Mutations at the interface between a nanobody and a HepT family toxin

The target is a bacterial HepT family RNase toxin from a type VII toxin-antitoxin system.

Target sequence: MKRVLLNKIESIERCVKRIDDIYEGDIEKLNDYLYQDAIVLNIQRACQQSIDLSMYLCSKLGLGIPKDSRDSFRLLKSKGILTENTSNLMEKMVGFRNVVIHEYQDVELEVIKFIVKKGSKDFLTYTREILSYLKNLEEKEN

Starting nanobody, numbered sequentially along the chain: DVQLVESGGGLVQPGGSLRLSCAASESIFKSKGMAWYRQGPGEQRELVAVIFSGGSTDYADSVKGRFTISRDNAKNMVYLLMSNLRPEDTAVYYCNRGSNGPWGQGTQVTVSS

The two are predicted to dock like this:
């Protein structure tokens, strides 16, 4: 369990770092569709990896079968693994990912800018709360 | 505007391989980077892979580990090596420097037994 969670956390953090590397604080890059496309790709990947992590953890802890991707975060919240704020933000990020994949709509530039400036940090808050949970498990085992 | 010419598509069996080629003008090729997109039957066009001018790459999750984007700066060529092809990879494949167009004719890839 611990190694699988750490690998998934590292994957999420690589996606966030990749978004930062593409954008590098230069908001004017987001006017270029190649940069938008690459950033959206990494946002989608970070979302999927976060879902996979939460689903894995729900399964390993016997928290029930999540009804959908968003429910996996809510189950972790109900067990105190995620804060309410983090669960809500991750559910919103899944909503973004679903619109891009299933609605086939162009993502508005202002939404991309918002995610790059603020939303990407939500993934790091999520991974930090999972890491805190893992640290608490290690302390109880000792 | 400068022409983008895709080639290398065809009919292939599941598990097969193809290499797509994209010829681009020097001005398009060296400015920022290039990408491959695909559009399946009844689907919206989607990003498959990107390669930036510095050589870094990204891939859609559906193709990661199976497809490799590469570039040859001397020839102004971008390639997409596709391995372990699946029926869901069936699409018209396009190269471009972003999703806003203009688009070439593309090259048809059909994966079928």
């Amino acid at each position: 369990m611990k190694r699988v969670l750490l690998n998934k956390i590292e994957s999420i953090e690589r996606c966030v770092k990749r978004i930062d590397d593409i954008y590098e604080g230069d908001i004017e890059k987001l006017n270029d569709y190649l940069y938008q496309d690459a950033i959206v790709l990494n946002i989608q990947r970070a979302c999927q990896q976060s879902i996979d992590l939460s689903m894995y953890l729900c399964s390993k802890l016997g928290l029930g079968i999540p009804k959908d991707s968003r429910d996996s975060f809510r189950l972790l919240k109900s067990k105190g693994i995620l804060t309410e704020n983090t669960s809500n933000l991750m559910e919103k990020m899944v909503g973004f990912r679903n619109v891009v994949i299933h609605e086939y709509q162009d993502v508005e530039l202002e939404v991309i800018k918002f995610i790059v400036k603020k939303g990407s940090k939500d993934f790091l808050t999520y991974t930090r709360e999972i890491l805190s949970y893992l640290k608490n498990l290690e302390e109880k085992e000792n | 505007d400068v022409q983008l010419v895709e080639s290398g598509g065809g009919l292939v069996q599941p598990g097969g391989s193809l290499r797509l080629s994209c010829a681009a003008s020097e001005s398009i090729f060296k400015s920022k980077g290039m990408a491959w997109y695909r559009q399946g039957p009844g689907e919206q066009r989607e990003l498959v892979a990107v390669i930036f001018s510095g050589g870094s790459t990204d891939y859609a999750d559906s193709v990661k580990g199976r497809f490799t984007i590469s570039r040859d700066n001397a020839k102004n060529m971008v390639y997409l090596l596709m391995s372990n092809l699946r029926p869901e990879d069936t699409a018209v494949y396009y190269c471009n420097r972003g999703s806003n167009g203009p688009w070439g004719q593309g090259t048809q890839v059909t994966v079928s037994s």

All structures and binding outcomes described here are computational estimates, and none has been measured.

The first step, A35V in the binder's CDR1, is predicted to fall far behind the parent, meaning the best design so far. Alanine only grazes target L34, and with valine no reliable complex is modelled. There may be too little room for a branched side chain.

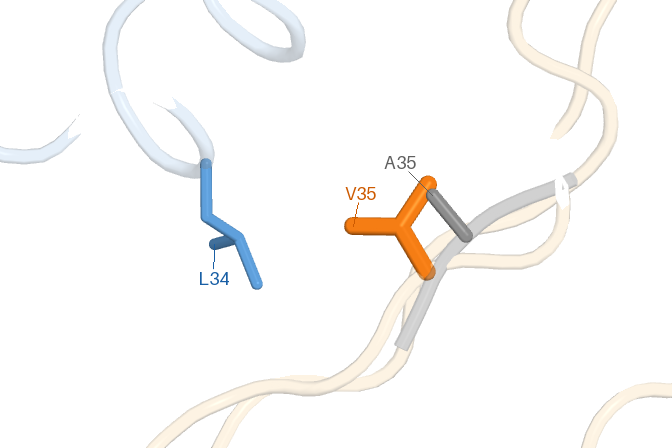
A35V beside target L34, with the old side chain in gray, the new one in orange and target residues in blue. In every panel, a dashed line is a polar contact in that particular model; the text follows the consensus of the predictions, so the two can differ.

For K32L, also in CDR1, predicted binding is weaker than the parent's. Leucine rests against target D32 and Y35 as lysine does, but cannot form its salt bridge to D32. Binder F52 gains contact with target I22, apparently without compensating. The cost may come from leaving a hydrophobic group against an unpaired carboxylate.

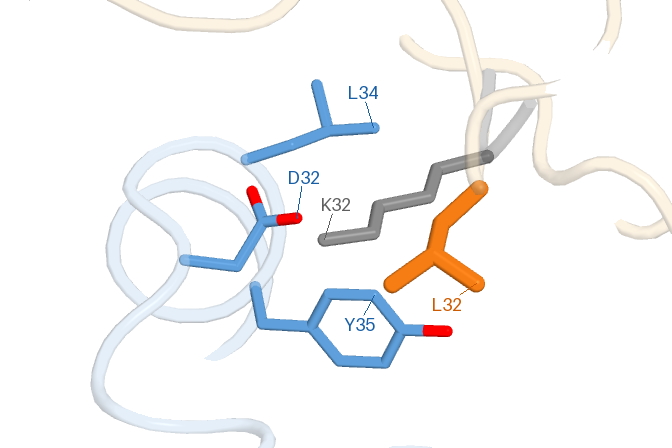
K32L with target D32, L34 and Y35.

The binder bearing N100K in CDR3 is predicted to hold the target better than the parent. Both side chains lie against target Y33, but lysine also hydrogen-bonds to the backbone of target V107. Its length probably lets it cover the ring while delivering an amine to a more distant carbonyl. The mutation is carried forward.

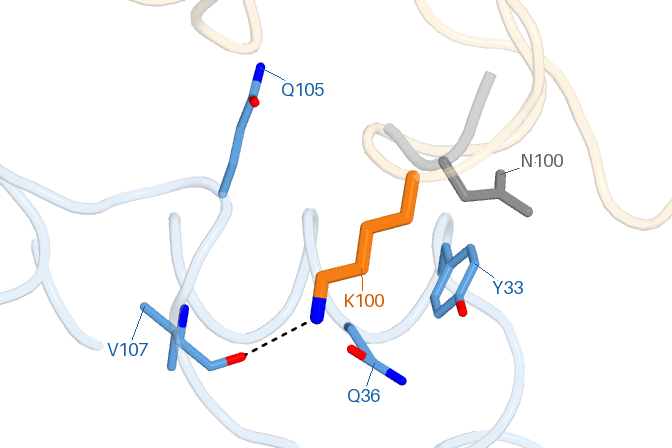
N100K with target Y33, Q36, Q105 and V107.

K32G is expected to leave binding essentially unchanged. Glycine gives up the lysine's contacts with target D32 and Y35, while binder R97 forms a salt bridge to D32. That replacement may explain why the lysine is dispensable here. The parent is retained.

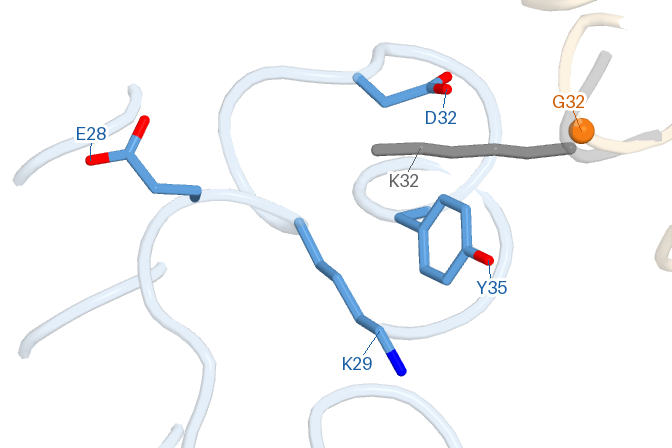
K32G with target E28, K29, D32 and Y35.

With F52G in CDR2, predicted binding becomes much worse. The phenylalanine sits against target L34, Y35 and A38, and without it no dependable pose emerges. Covering this largely nonpolar patch appears to anchor the complex.

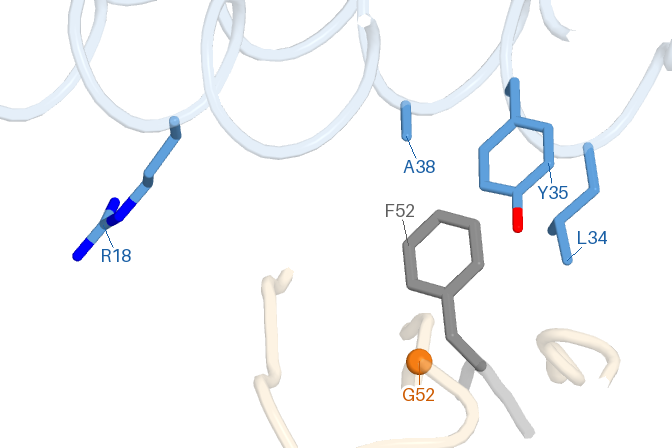
F52G with target R18, L34, Y35 and A38.

The combination of S56D in CDR2 and K100D in CDR3 is computed to trail the parent by a wide margin. Binder residue 56, previously without a stable contact, gains a salt bridge to target R18, while binder D58 moves against R18 and away from target L41. Aspartate at 100 still meets target Y33 but has no side-chain donor for the V107 backbone. That loss is a plausible cause, although the two mutations are not separated.

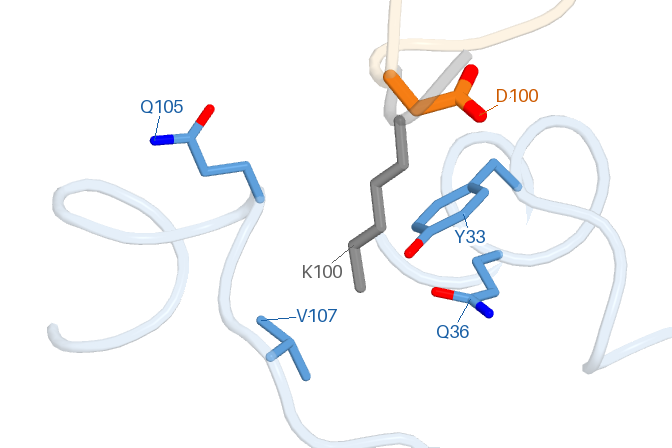
K100D with target Y33, Q36, Q105 and V107.

The G98I variant in CDR3 has far weaker predicted binding than the parent. Glycine lightly brushes target Y33, L34 and D37, whereas isoleucine yields no credible complex. A bulky side chain may crowd this close approach or disfavor the loop's backbone shape.

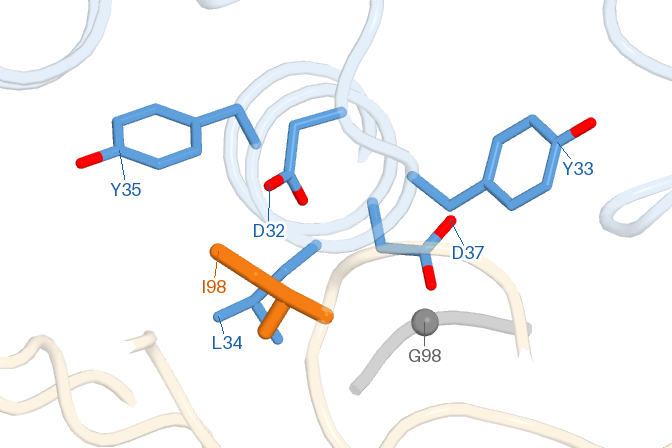
G98I, laid onto the earlier design's pose, with target D32, Y33, L34, Y35 and D37.

A binder carrying S99Y in CDR3 should, by the predictions, grip the target better than the parent. Tyrosine keeps the backbone hydrogen bond to target D37 and trades serine's side-chain bond to that residue for packing against target Y104 and Q105. Framework Q44 of the binder also gains hydrogen bonds to the target backbone at V100, I101 and Y104, while binder K32 loses its packing and salt bridge with target D32. The ring probably helps by extending the interface along this helix. This variant becomes the parent.

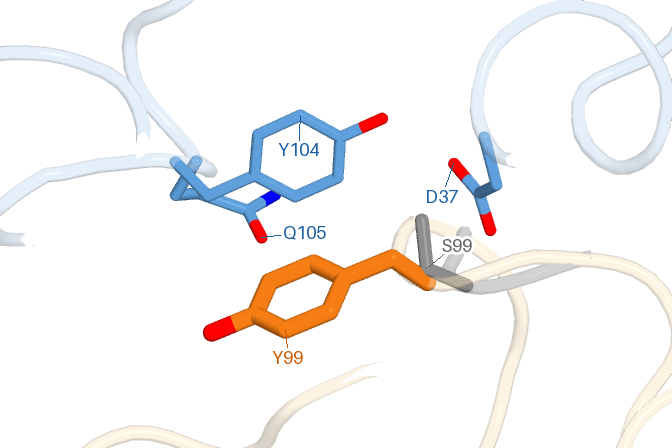
S99Y with target D37, Y104 and Q105.

K100V is expected to weaken binding greatly. Valine still touches target Y33, but loses the lysine's contact with Q105 and its hydrogen bond to V107. Binder K32 replaces R97 as the partner of target D32, and binder Y37 and Q44 lose packing on target D37 and Y104, respectively. As with asparagine and aspartate, a short side chain seems unable to span this site.

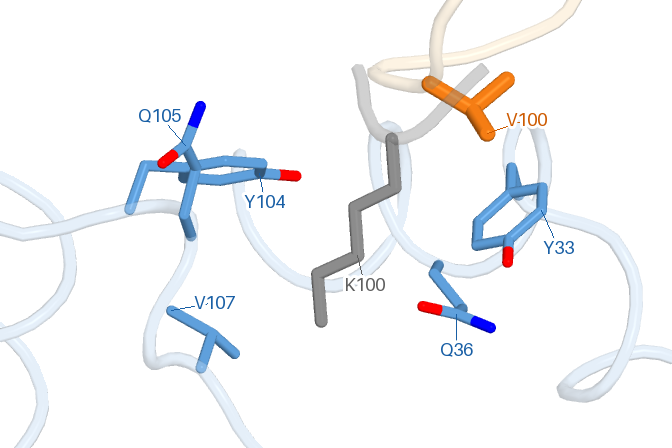
K100V with target Y33, Q36, Y104, Q105 and V107.

When K32Q in CDR1 is combined with Y59I in CDR2, predicted binding improves. Lysine's packing on target Y35 gives way to glutamine's faint contact with D32 and L34. Residue 59 keeps its hydrogen bond to target R45, which uses the binder's backbone and needs no tyrosine ring. Elsewhere, binder Q44 meets target H102, and binder S56 hydrogen-bonds to target R18. The mutated residues' own contacts do not explain the gain, and neither can be credited alone. Both are carried forward.

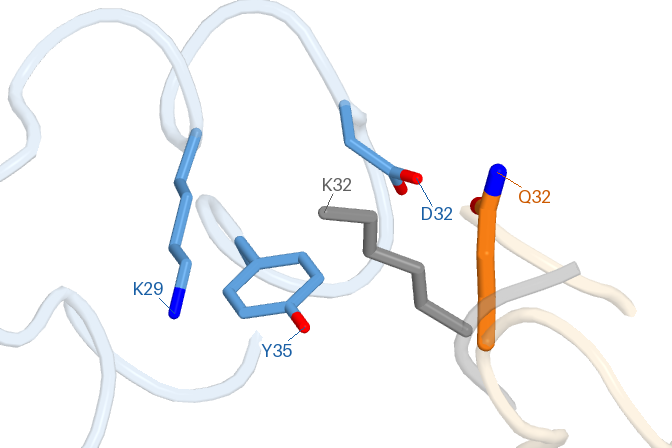
K32Q with target K29, D32 and Y35.

G101Q in CDR3 is predicted to come out about level with the parent. Glutamine packs against target Y33, which glycine only skims. The position evidently has room, but the added contact brings no clear benefit, and glycine stays.

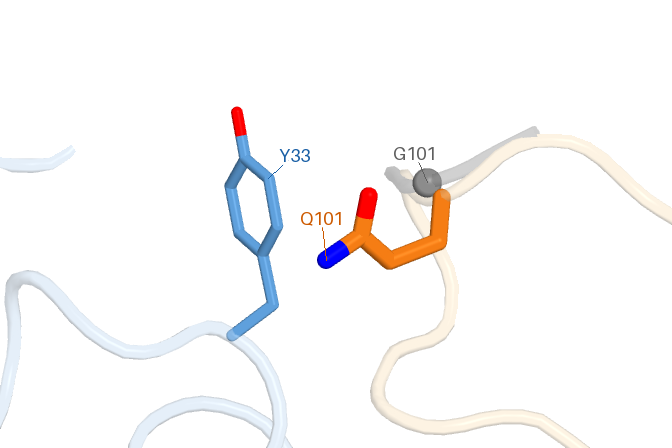
G101Q with target Y33.

For the pair A35P and F52I, computed binding is much weaker than the parent's. No trustworthy pose remains to compare with alanine's light touch on target L34 or phenylalanine's packing on L34, Y35 and A38. Proline may distort the binder's strand, and isoleucine lacks a broad aromatic face, so either could be responsible.

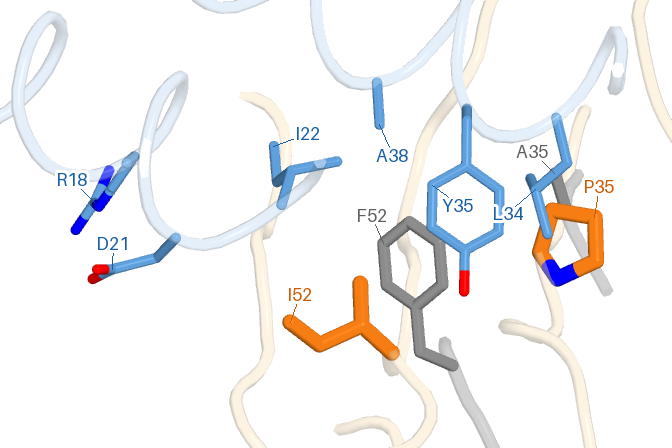
F52I and A35P with target R18, D21, I22, L34, Y35 and A38.

The binder bearing D58E in CDR2 is predicted to bind about as well as the parent. Glutamate preserves the salt bridge to target R18 and the hydrogen bond to N42. It adds packing on target I22, while binder S56 loses its bond to R18. The carboxylate seems to matter more than its exact reach, and aspartate is kept.

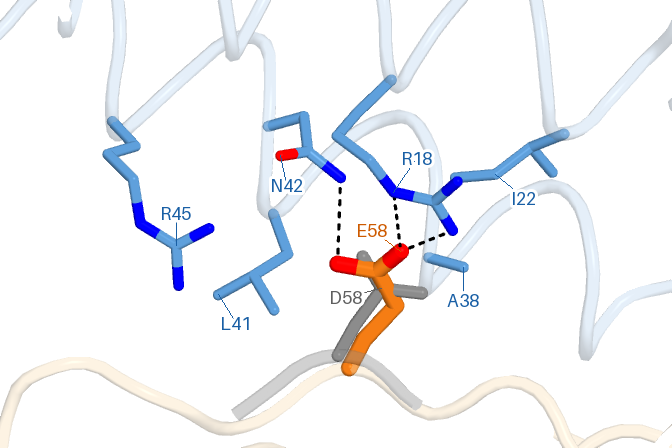
D58E with target R18, I22, A38, L41, N42 and R45.

F52D is expected to weaken binding. Aspartate forms a salt bridge to target R18 but abandons the ring's contacts with L34, Y35 and A38. Binder V50 picks up target A38, while binder Q44 loses backbone partners at target V100, I101 and E103. An ion pair may preserve a pose that glycine cannot, yet it appears a poor substitute for aromatic packing.

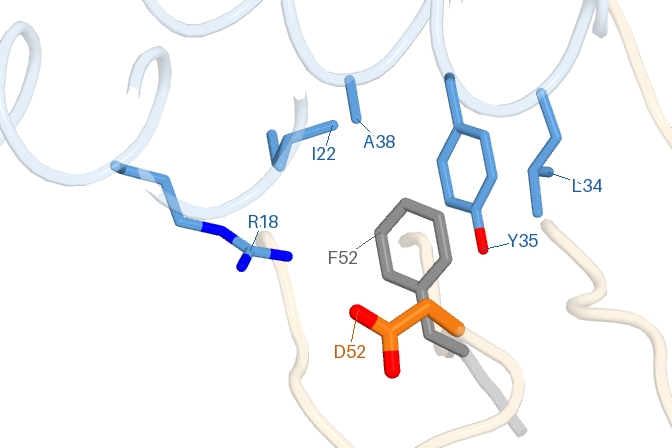
F52D with target R18, I22, L34, Y35 and A38.

With G101N, predicted binding stays roughly where it is. Like glutamine, asparagine turns glycine's slight contact with target Y33 into packing, though binder Q44 loses contact with target H102. The position again seems tolerant, and the parent stands.

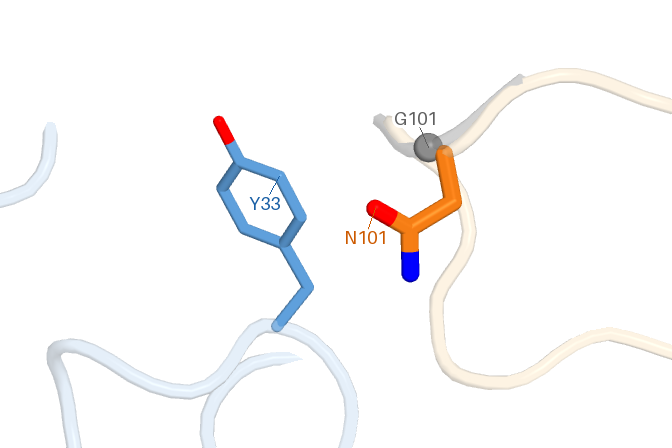
G101N with target Y33.

G33D in CDR1 is predicted to land well behind the parent. Where glycine hardly reaches target L34, aspartate packs against L34 and Y35 and hydrogen-bonds to Y35. However, binder F52 shifts off target L34 and gains I22, and binder Q44 loses its bonds to target V100 and I101. The new side chain probably displaces more valuable contacts, while placing a charge against a nonpolar surface.

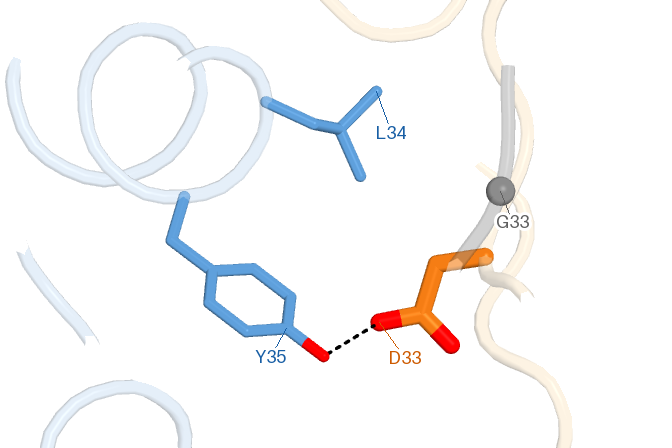
G33D with target L34 and Y35.

The variant combining Y99S and K100D has much weaker predicted binding than the parent, and no convincing pose. It removes the ring that lies on target Y104 and Q105, along with the lysine that contacts Y33, Q105 and V107. This agrees with the earlier gains from tyrosine and lysine, although the loss cannot be divided between the mutations.

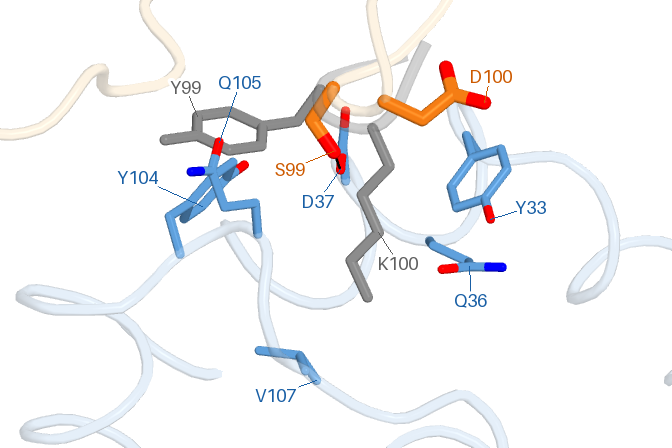
Y99S and K100D with target Y33, Q36, D37, Y104, Q105 and V107.

The best design overall carries K32Q, Y59I, S99Y and N100K. It has a confidently modelled interface and is predicted to bind far better than the starting nanobody.

Final sequence: DVQLVESGGGLVQPGGSLRLSCAASESIFKSQGMAWYRQGPGEQRELVAVIFSGGSTDIADSVKGRFTISRDNAKNMVYLLMSNLRPEDTAVYYCNRGYKGPWGQGTQVTVSS

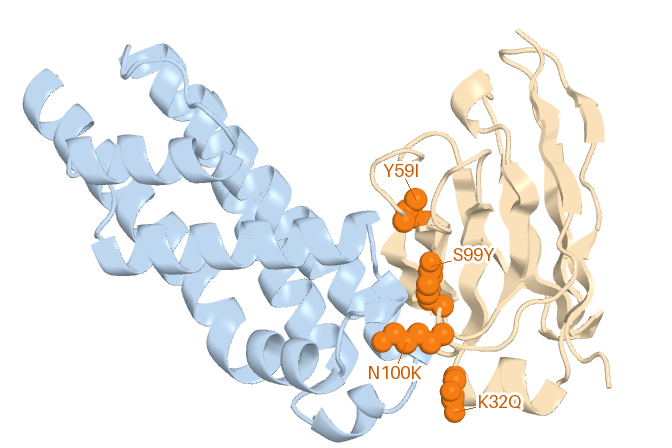
The final complex, with the target in pale blue, the binder in pale orange and side chains that differ from the start as orange spheres.

Against this target, the predictions favor an aromatic ring at binder position 52 to cover target L34, Y35 and A38, and tyrosine at 99 to meet target Y104 and Q105. At binder position 100 they favor lysine, which lies along target Y33 and reaches the V107 backbone. Either acid serves at binder position 58, facing target R18 and N42. The binder's framework also contributes, although these positions are not varied: Y37 and L47 contact target D37, D61 pairs with target R45, and Q44 bonds to the target backbone between V100 and Y104.

The predictions favor keeping binder G33, A35 and G98 small, where the nanobody passes close to target L34. Binder position 101 accepts amide side chains without gain, and position 32 can do without its charge, though leucine fares worse there. They disfavor short side chains at binder position 100, removal of the ring at 52, and new polar contacts that come at the expense of the packing around target L34.